# Side-chain changes in an antibody Fv against a DUF2795 protein

The target was a DUF2795 domain-containing protein from unclassified Candidatus Melainabacteria.

Target sequence: MGERGPLPGHAYGAAAVASIFKNADFPMSKDDIMQKYGDREIEYTKGNPVKVKDVLSNIPSETFNSPADLEHAFHEKLS

Starting Fv, numbered sequentially along each chain: VH: QVQLQESGPGLVKPSETLSLTCTVSGGSISGQKWSWVRQPPGKGLEWIGYINPYLHTVYNPSLKSRLTISVDMSKSQFSLTLSSATAADTAVYYCARVNSERKGPYIDYWGQGTLVTVSS VL: DIVMTQSPLSLPVTPGEPASISCRSSQSRGGYQRIYQLAWYLQKPGQSPQLLIYLISNRFSGVPDRFSGSGSGTDFTLKISRVEAEDVGVYYCMQSLQSPYTFGQGTRLEIK

Backbone model:
């Protein structure tokens, strides 16, 4: 079996963000995140799937220097 | 090596639109982030905004309501318009390239600058 | 907006002596990231700005090795190990971690 699907179960919050961006190299520009991941859906809070691009489009950051910095941006926008 | 040159009227009347063009040579205009920066005489630098390779714009909130940045790939030019000009818009205007590689962004090349005076 | 504050604003230096310029960033709203996107520019008299240092400490192509940058968190420093006459001008730091990009007020370096 070459490719497995997403992690088993449902991840929320920081775990959901970590799952989507697990193979991303940081620092990563917002432009590159929007291009590569913008159409991905994330269920940060249960029952509320949103696209990455809809979360990040109005955030002033030009770059996310670490996975923790990106997770913080999701937390601030969606909590 | 990329070279940037601003052009446009040096005098603009109040309430009219300030309009500038930057001609890019010695490199490709496509695939790059292009910015404008201004400097009132004797004062510091103020970032205006940019247009990115995906043709999305980001503007300084202080100017956003009056500002348009665009690119014409066929002419290797990008442009700035600032409507409803006032004396506070009197400045040297620089076009610039924003390098987004290797964990940017940062401005790596600047044009020579052009003075625009807003006066009756 | 991230405010960049430079010190000193005026820096008279004897040729051959070292110079040091400080730049401090404010915290932005939601300012949880360390600033690595910090650059230094020199604007010589009558010229446009030119890039000296990017990403805190990287010298841009053609910049003499007497220029060095350092810093972390909110405090950043540009050093010139031996000032030369051609180094006269106004030095600006700039952050580009978030929009709007913002510059310090400038430090005017003069030969005394």
């Amino acid at each position: 079996m070459g490719e497995r699907g997403p992690l088993p179960g449902h991840a929320y919050g920081a775990a959901a963000v970590a799952s989507i961006f697990k193979n991303a190299d940081f620092p990563m520009s917002k432009d590159d995140i929007m291009q590569k991941y913008g159409d991905r859906e994330i269920e940060y809070t249960k029952g509320n799937p949103v696209k990455v691009k809809d979360v990040l489009s109005n955030i002033p950051s030009e770059t996310f220097n670490s996975p923790a910095d990106l997770e913080h941006a999701f937390h601030e926008k969606l909590s | 090596q990329v070279q940037l040159q601003e052009s446009g009227p040096g005098l603009v009347k109040p309430s009219e639109t300030l309009s500038l063009t930057c001609t890019v040579s010695g490199g490709s205009i496509s695939g790059q982030k292009w910015s404008w920066v201004r400097q009132p005489p004797g004062k510091g630098l103020e970032w205006i905004g940019y247009i990115n390779p995906y043709l999305h714009t980001v503007y300084n909130p202080s100017l956003k309501s009056r500002l348009t940045i665009s690119v014409d790939m066929s002419k290797s030019q990008f442009s700035l318009t600032l409507s409803s000009a006032t004396a506070a818009d009197t400045a040297v205007y620089y076009c610039a390239r924003v390098n987004s590689e290797r964990k940017g962004p940062y401005i790596d090349y600047w044009g020579q600058g052009t003075l625009v005076t807003v006066s009756s | 907006d991230i405010v960049m504050t430079q010190s000193p604003l005026s820096l008279p230096v004897t040729p051959g002596e070292p110079a040091s310029i400080s730049c401090r960033s404010s915290q932005s709203r939601g300012g949880y990231q360390r600033i690595y996107q910090l650059a230094w520019y020199l604007q010589k008299p009558g010229q446009s700005p030119q890039l000296l240092i990017y990403l805190i400490s990287n010298r841009f192509s053609g910049v003499p090795d007497r220029f060095s940058g350092s810093g972390s968190g909110t405090d950043f420093t540009l050093k010139i190990s031996r000032v030369e006459a051609e180094d006269v001008g106004v030095y600006y730091c700039m952050q580009s971690l978030q929009s709007p990009y913002t510059f310090g007020q400038g430090t005017r370096l003069e030969i005394k």

All structures and binding outcomes described here were computed, and none should be taken as an experimental measurement.

Variant 1. VH Y50->F / VL S99->P / VL Y101->F was predicted to bind far worse than the starting design, which remained the baseline. Both tyrosines had hydrogen-bonded to target E62, and VL S99 to the backbone of target P60. Phenylalanine lacks the hydroxyl and proline the backbone NH, so any of the changes could have removed an important bond. No reliable complex emerged to show which.

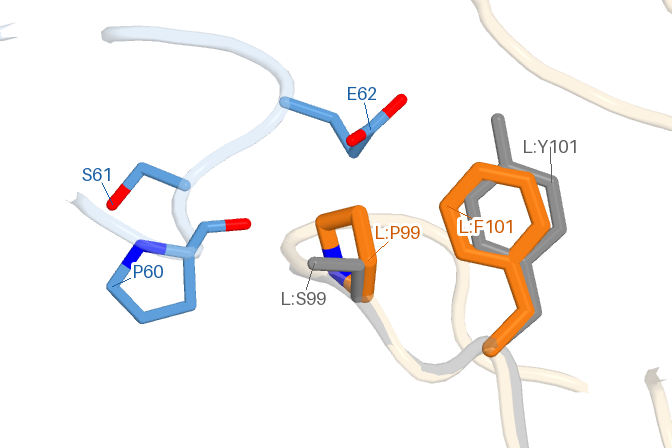
VL S99->P / Y101->F laid onto the earlier pose by target P60, S61 and E62, with old side chains gray, new ones orange and target residues blue. Only one of the repeated predictions is pictured each time, with dashes for its possible hydrogen bonds; the text follows the consensus of the predictions, so the two can differ.

Variant 2. VH N52->H / VL Q37->Y / VL Q98->H was strongly disfavored by the calculation and dropped. VH N52 had hydrogen-bonded to target D31 and VL Q37 to target N65, while VL Q98 lay against target P60. Rings may have fitted poorly in place of these amides, but the variant's placement was too uncertain to tell.

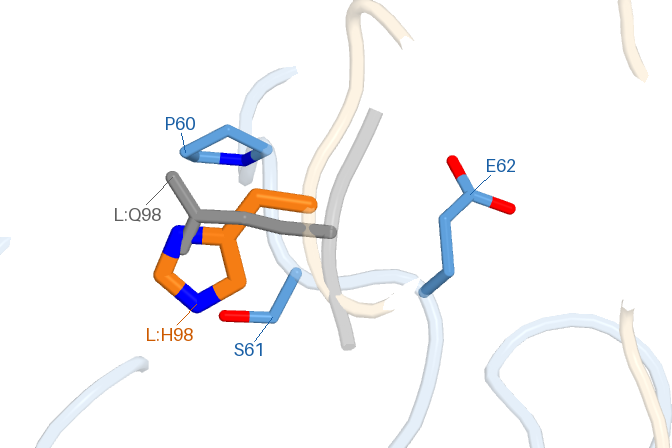
VL Q98->H beside target P60, S61 and E62.

Variant 3. VH N52->Y was predicted to be advantageous and became the baseline. This CDR-H2 position traded its hydrogen bond to target D31 for packing against the same residue. VH L55 and H56 also gained contacts with that aspartate, while VH Y54 lost target D31 and Q35, and VL Y32 lost target D69. The broad ring probably helped the loop sit better against the target helix.

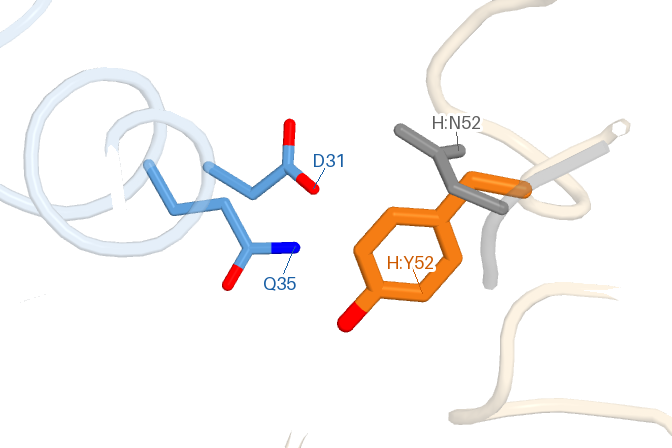
VH N52->Y with target D31 and Q35.

Variant 4. With VH H56->I / VL S99->T, predicted binding was stronger, and both changes were kept. The isoleucine gave up a hydrogen bond to target D31 and settled against target M34 and S57, with VH L55 also reaching the methionine. In CDR-L3, threonine preserved serine's bonds to target P60 and added packing on target E62. Extra nonpolar contact at either site may have outweighed the losses, which included hydrogen bonds from VL R34 and Q37 to target N65.

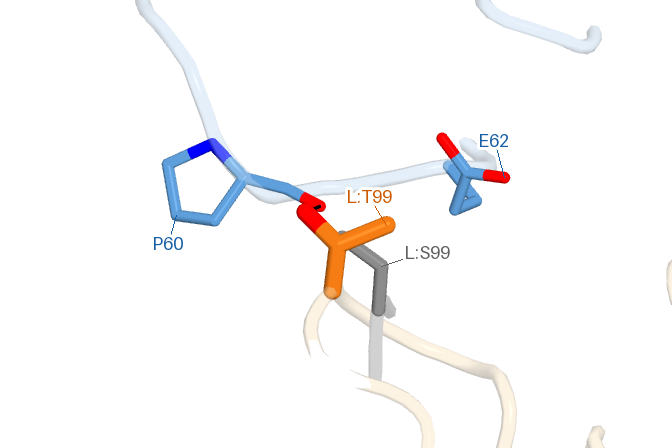
VL S99->T next to target P60 and E62.

Variant 5. VH Y52->S / K103->M was expected to hurt and was set aside. Serine no longer reached target D31, and VH L55 came away from target D31, M34 and Q35, although VH Y54 and S100 found new contacts. The lysine had only grazed target P27 and methionine made no lasting contact, so the missing ring seemed the likelier cause.

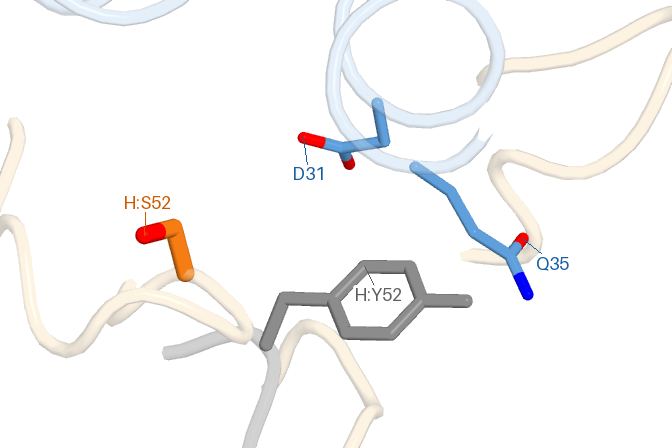
VH Y52->S near target D31 and Q35.

Variant 6. VL R29->T / Y32->L left predicted binding about the same, so the baseline stood. Threonine lost the salt bridge to target E76, while leucine rested on target H72 as tyrosine had. This suggested that the CDR-L1 charge pair was dispensable and that an aliphatic group could cover the histidine.

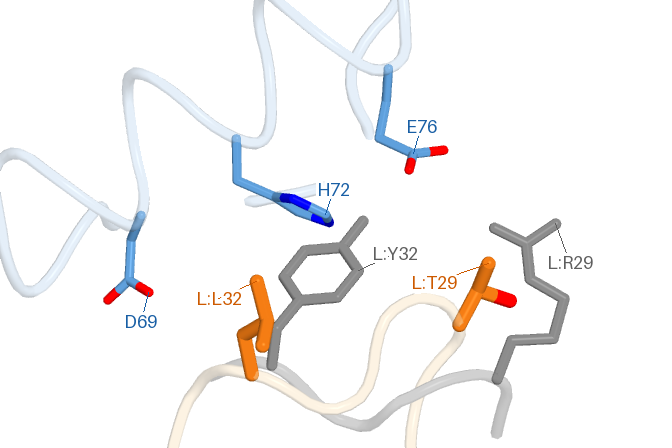
VL R29->T / Y32->L with target D69, H72 and E76.

Variant 7. VL Q33->S / R34->Q / L97->H was predicted to be tolerated, with no gain to carry forward. Serine forfeited glutamine's hydrogen bonds to target T63 and N65, and VL position 34 lost a marginal contact, apparently at little cost. VL H97 retained the bond to target E62, which joined the two backbones and so needed no particular side-chain group.

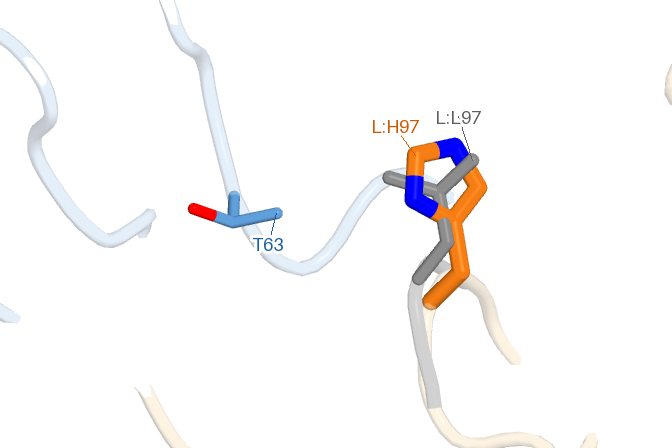
VL L97->H with target T63.

Variant 8. VL G31->P came out roughly neutral in the calculation and was not adopted on its own. Neither residue held a steady contact with the target. Nearby VL Q33 lost its hydrogen bonds to target T63 and N65, another hint that these contributed little.

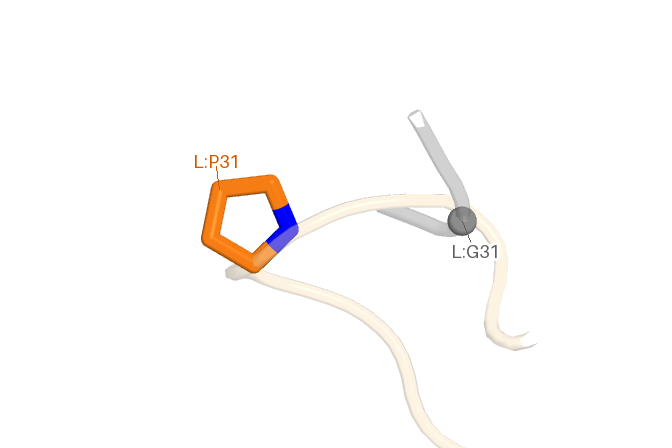
VL G31->P, with the old binder laid onto the new pose and no target residue near enough to draw.

Variant 9. VL G31->P / I35->Y / I56->V was predicted to bind better, and all three changes entered the baseline. Their own contacts did not explain the gain, since only the tyrosine even brushed the target, at P27 and N65. Elsewhere, VH R102 in CDR-H3 gained a salt bridge to target D25 and packing on target P27, and VH K33 added packing on target D31. The benefit may have come indirectly, through repositioned loops.

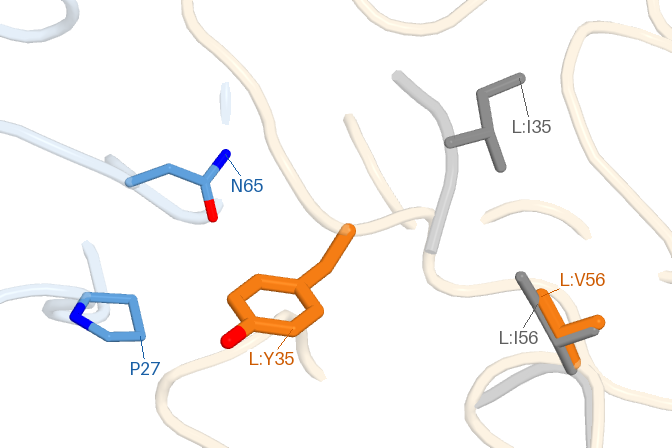
VL I35->Y / I56->V with target P27 and N65, the old binder laid onto the new pose.

Variant 10. VH L55->F / VL L97->G was predicted to be very damaging and was discarded. VH L55 had fitted against target D31, M34 and Q35, whereas phenylalanine missed the aspartate. Glycine maintained the backbone bond to target E62. A poorly fitting ring or a more flexible CDR-L3 could have been responsible, though the contacts changed little for so large a drop.

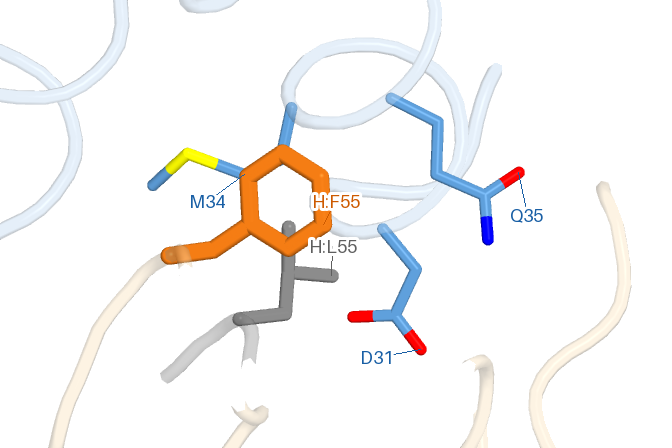
VH L55->F alongside target D31, M34 and Q35.

Variant 11. For VL Q33->H / R34->Q / T99->F, predicted binding was much weaker than the baseline's. The first two changes removed only faint contacts. Phenylalanine spread over target P60, S61 and E62 and kept the backbone pairing, but lacked threonine's hydroxyl bond to target P60. VH Y52 also lost its bond to target Q35, and VH L55 and I56 left target M34, suggesting that the bulky ring shifted the whole fit.

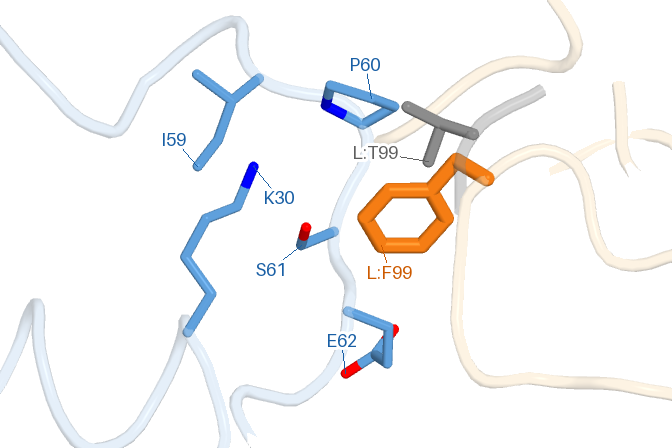
VL T99->F among target K30, I59, P60, S61 and E62.

Variant 12. The single change VH K33->E was expected to hurt severely and was rejected. The CDR-H1 lysine had formed salt bridges with both target D31 and E62, and with glutamate there, no dependable binding arrangement was found. Placing a negative charge between two carboxylates most likely turned attraction into repulsion.

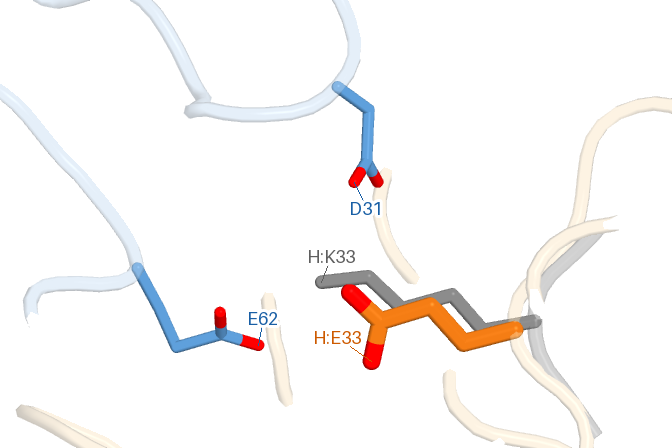
VH K33->E laid onto the earlier pose, with target D31 and E62.

Variant 13. VH K103->V / G104->P was disfavored by the calculation, leaving the baseline in place. Both original residues had only skimmed the target, and valine actually added packing on target T63. However, neighboring VH R102 lost its salt bridge to target D25 and its bonds to the backbone of target D25 and P27. A stiffer CDR-H3 may have kept the arginine out of position.

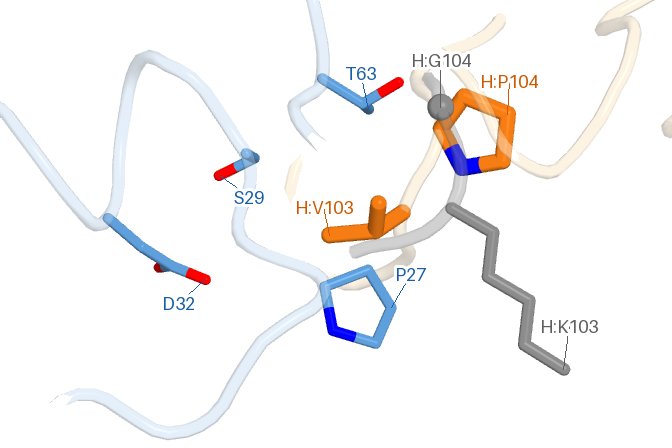
VH K103->V / G104->P with target P27, S29, D32 and T63.

Variant 14. VH I56->L made little difference to predicted binding, and isoleucine stayed. Leucine still touched target S57 but leaned on target K30 instead of M34. The site appeared to accept either branched hydrophobic shape.

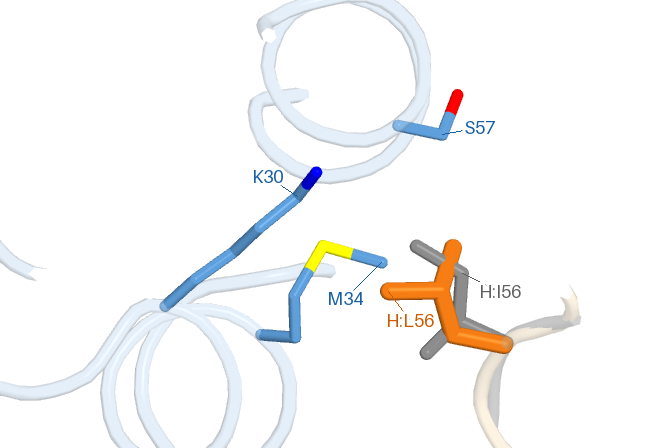
VH I56->L near target K30, M34 and S57.

Variant 15. VH L55->F / VH R102->N / VL Y32->Q was predicted to bind far worse than the baseline. Short, neutral asparagine reproduced none of arginine's contacts with target D25, F26, P27 and T63. Glutamine lost tyrosine's packing on target A68, D69 and H72, and phenylalanine again missed target D31. With several patches disturbed together, no single change could be blamed.

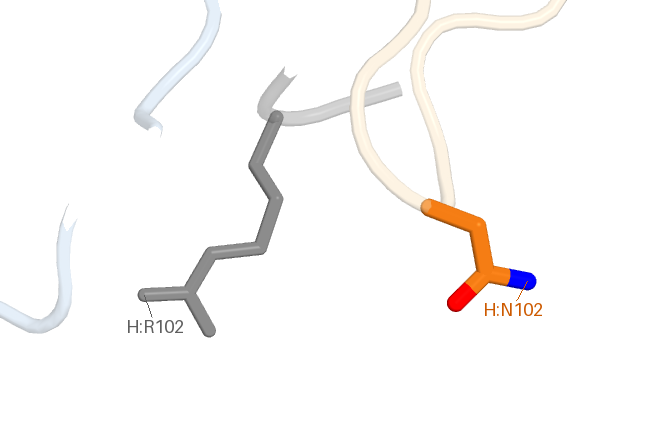
VH R102->N, with the old binder laid onto the new pose and no target residue within drawing range.

Variant 16. The calculation heavily disfavored VH L55->F / VH R102->H / VL Y32->F, and the baseline held. VL F32 still covered target A68 and D69, though not H72, but histidine formed no stable contact and VH F55 touched only target M34 and Q35. Keeping a ring in CDR-L1 was evidently not enough to rescue this combination.

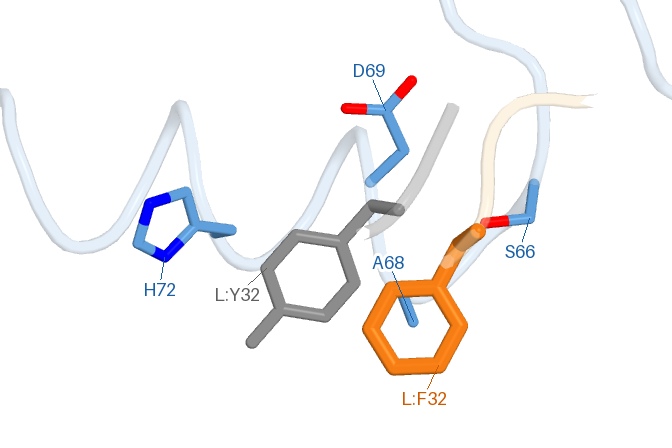
VL Y32->F beside target S66, A68, D69 and H72.

Variant 17. VH Y52->E / VL Q98->Y / VL T99->S was predicted to be highly damaging and was not kept. The complex could not be modelled with confidence. Glutamate replaced a ring that had rested on target D31 and hydrogen-bonded to target Q35, making charge repulsion plausible. The VL changes may also have disturbed packing on target P60 and E62.

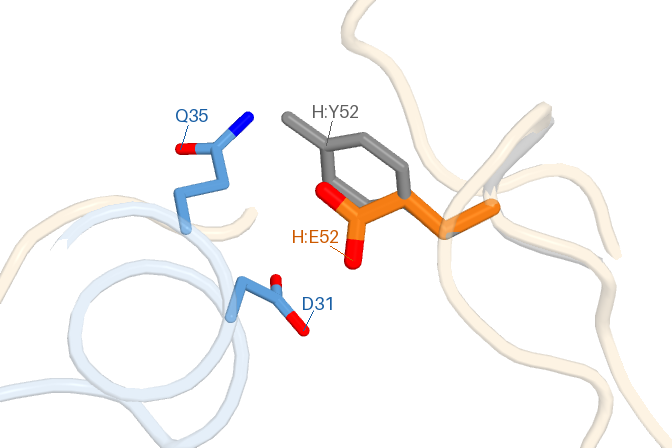
VH Y52->E laid onto the earlier pose, with target D31 and Q35.

The best design overall was variant 9, which carried VH N52->Y / H56->I and VL G31->P / I35->Y / I56->V / S99->T. It had a confidently modelled interface and was predicted to bind far better than the start.

Final sequence: VH: QVQLQESGPGLVKPSETLSLTCTVSGGSISGQKWSWVRQPPGKGLEWIGYIYPYLITVYNPSLKSRLTISVDMSKSQFSLTLSSATAADTAVYYCARVNSERKGPYIDYWGQGTLVTVSS VL: DIVMTQSPLSLPVTPGEPASISCRSSQSRGPYQRYYQLAWYLQKPGQSPQLLIYLVSNRFSGVPDRFSGSGSGTDFTLKISRVEAEDVGVYYCMQSLQTPYTFGQGTRLEIK

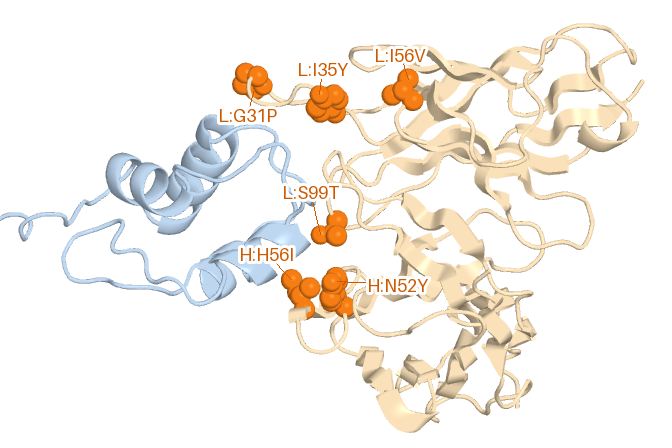
The whole final complex, with the target pale blue, the binder pale orange and side chains that differ from the start as orange spheres.

Against this target, the predictions favored a positive charge at VH 33, bridging target D31 and E62. Tyrosines at VH 50 and VL 101 hydrogen-bonded to the same glutamate, while the backbone at VL 97 and 99 paired with the target loop from P60 to E62. A small hydroxyl-bearing residue such as threonine suited VL 99.

On the target helix bearing D31, M34 and Q35, the preferred set was tyrosine at VH 52, leucine at VH 55 and either isoleucine or leucine at VH 56. Arginine at VH 102 supplied the reach and charge for the target loop from D25 to P27. VL Y32 added packing around target H72, whereas CDR-L1 hydrogen bonds to target N65 appeared expendable.

The clearest thing to avoid, by these predictions, was an acidic residue at VH 33. Other warnings came only from combined changes: serine, histidine or glutamate at VH 52, phenylalanine at VH 55, proline or phenylalanine at VL 99, removing the tyrosine hydroxyls facing target E62, and replacing VH R102 or stiffening the loop beside it.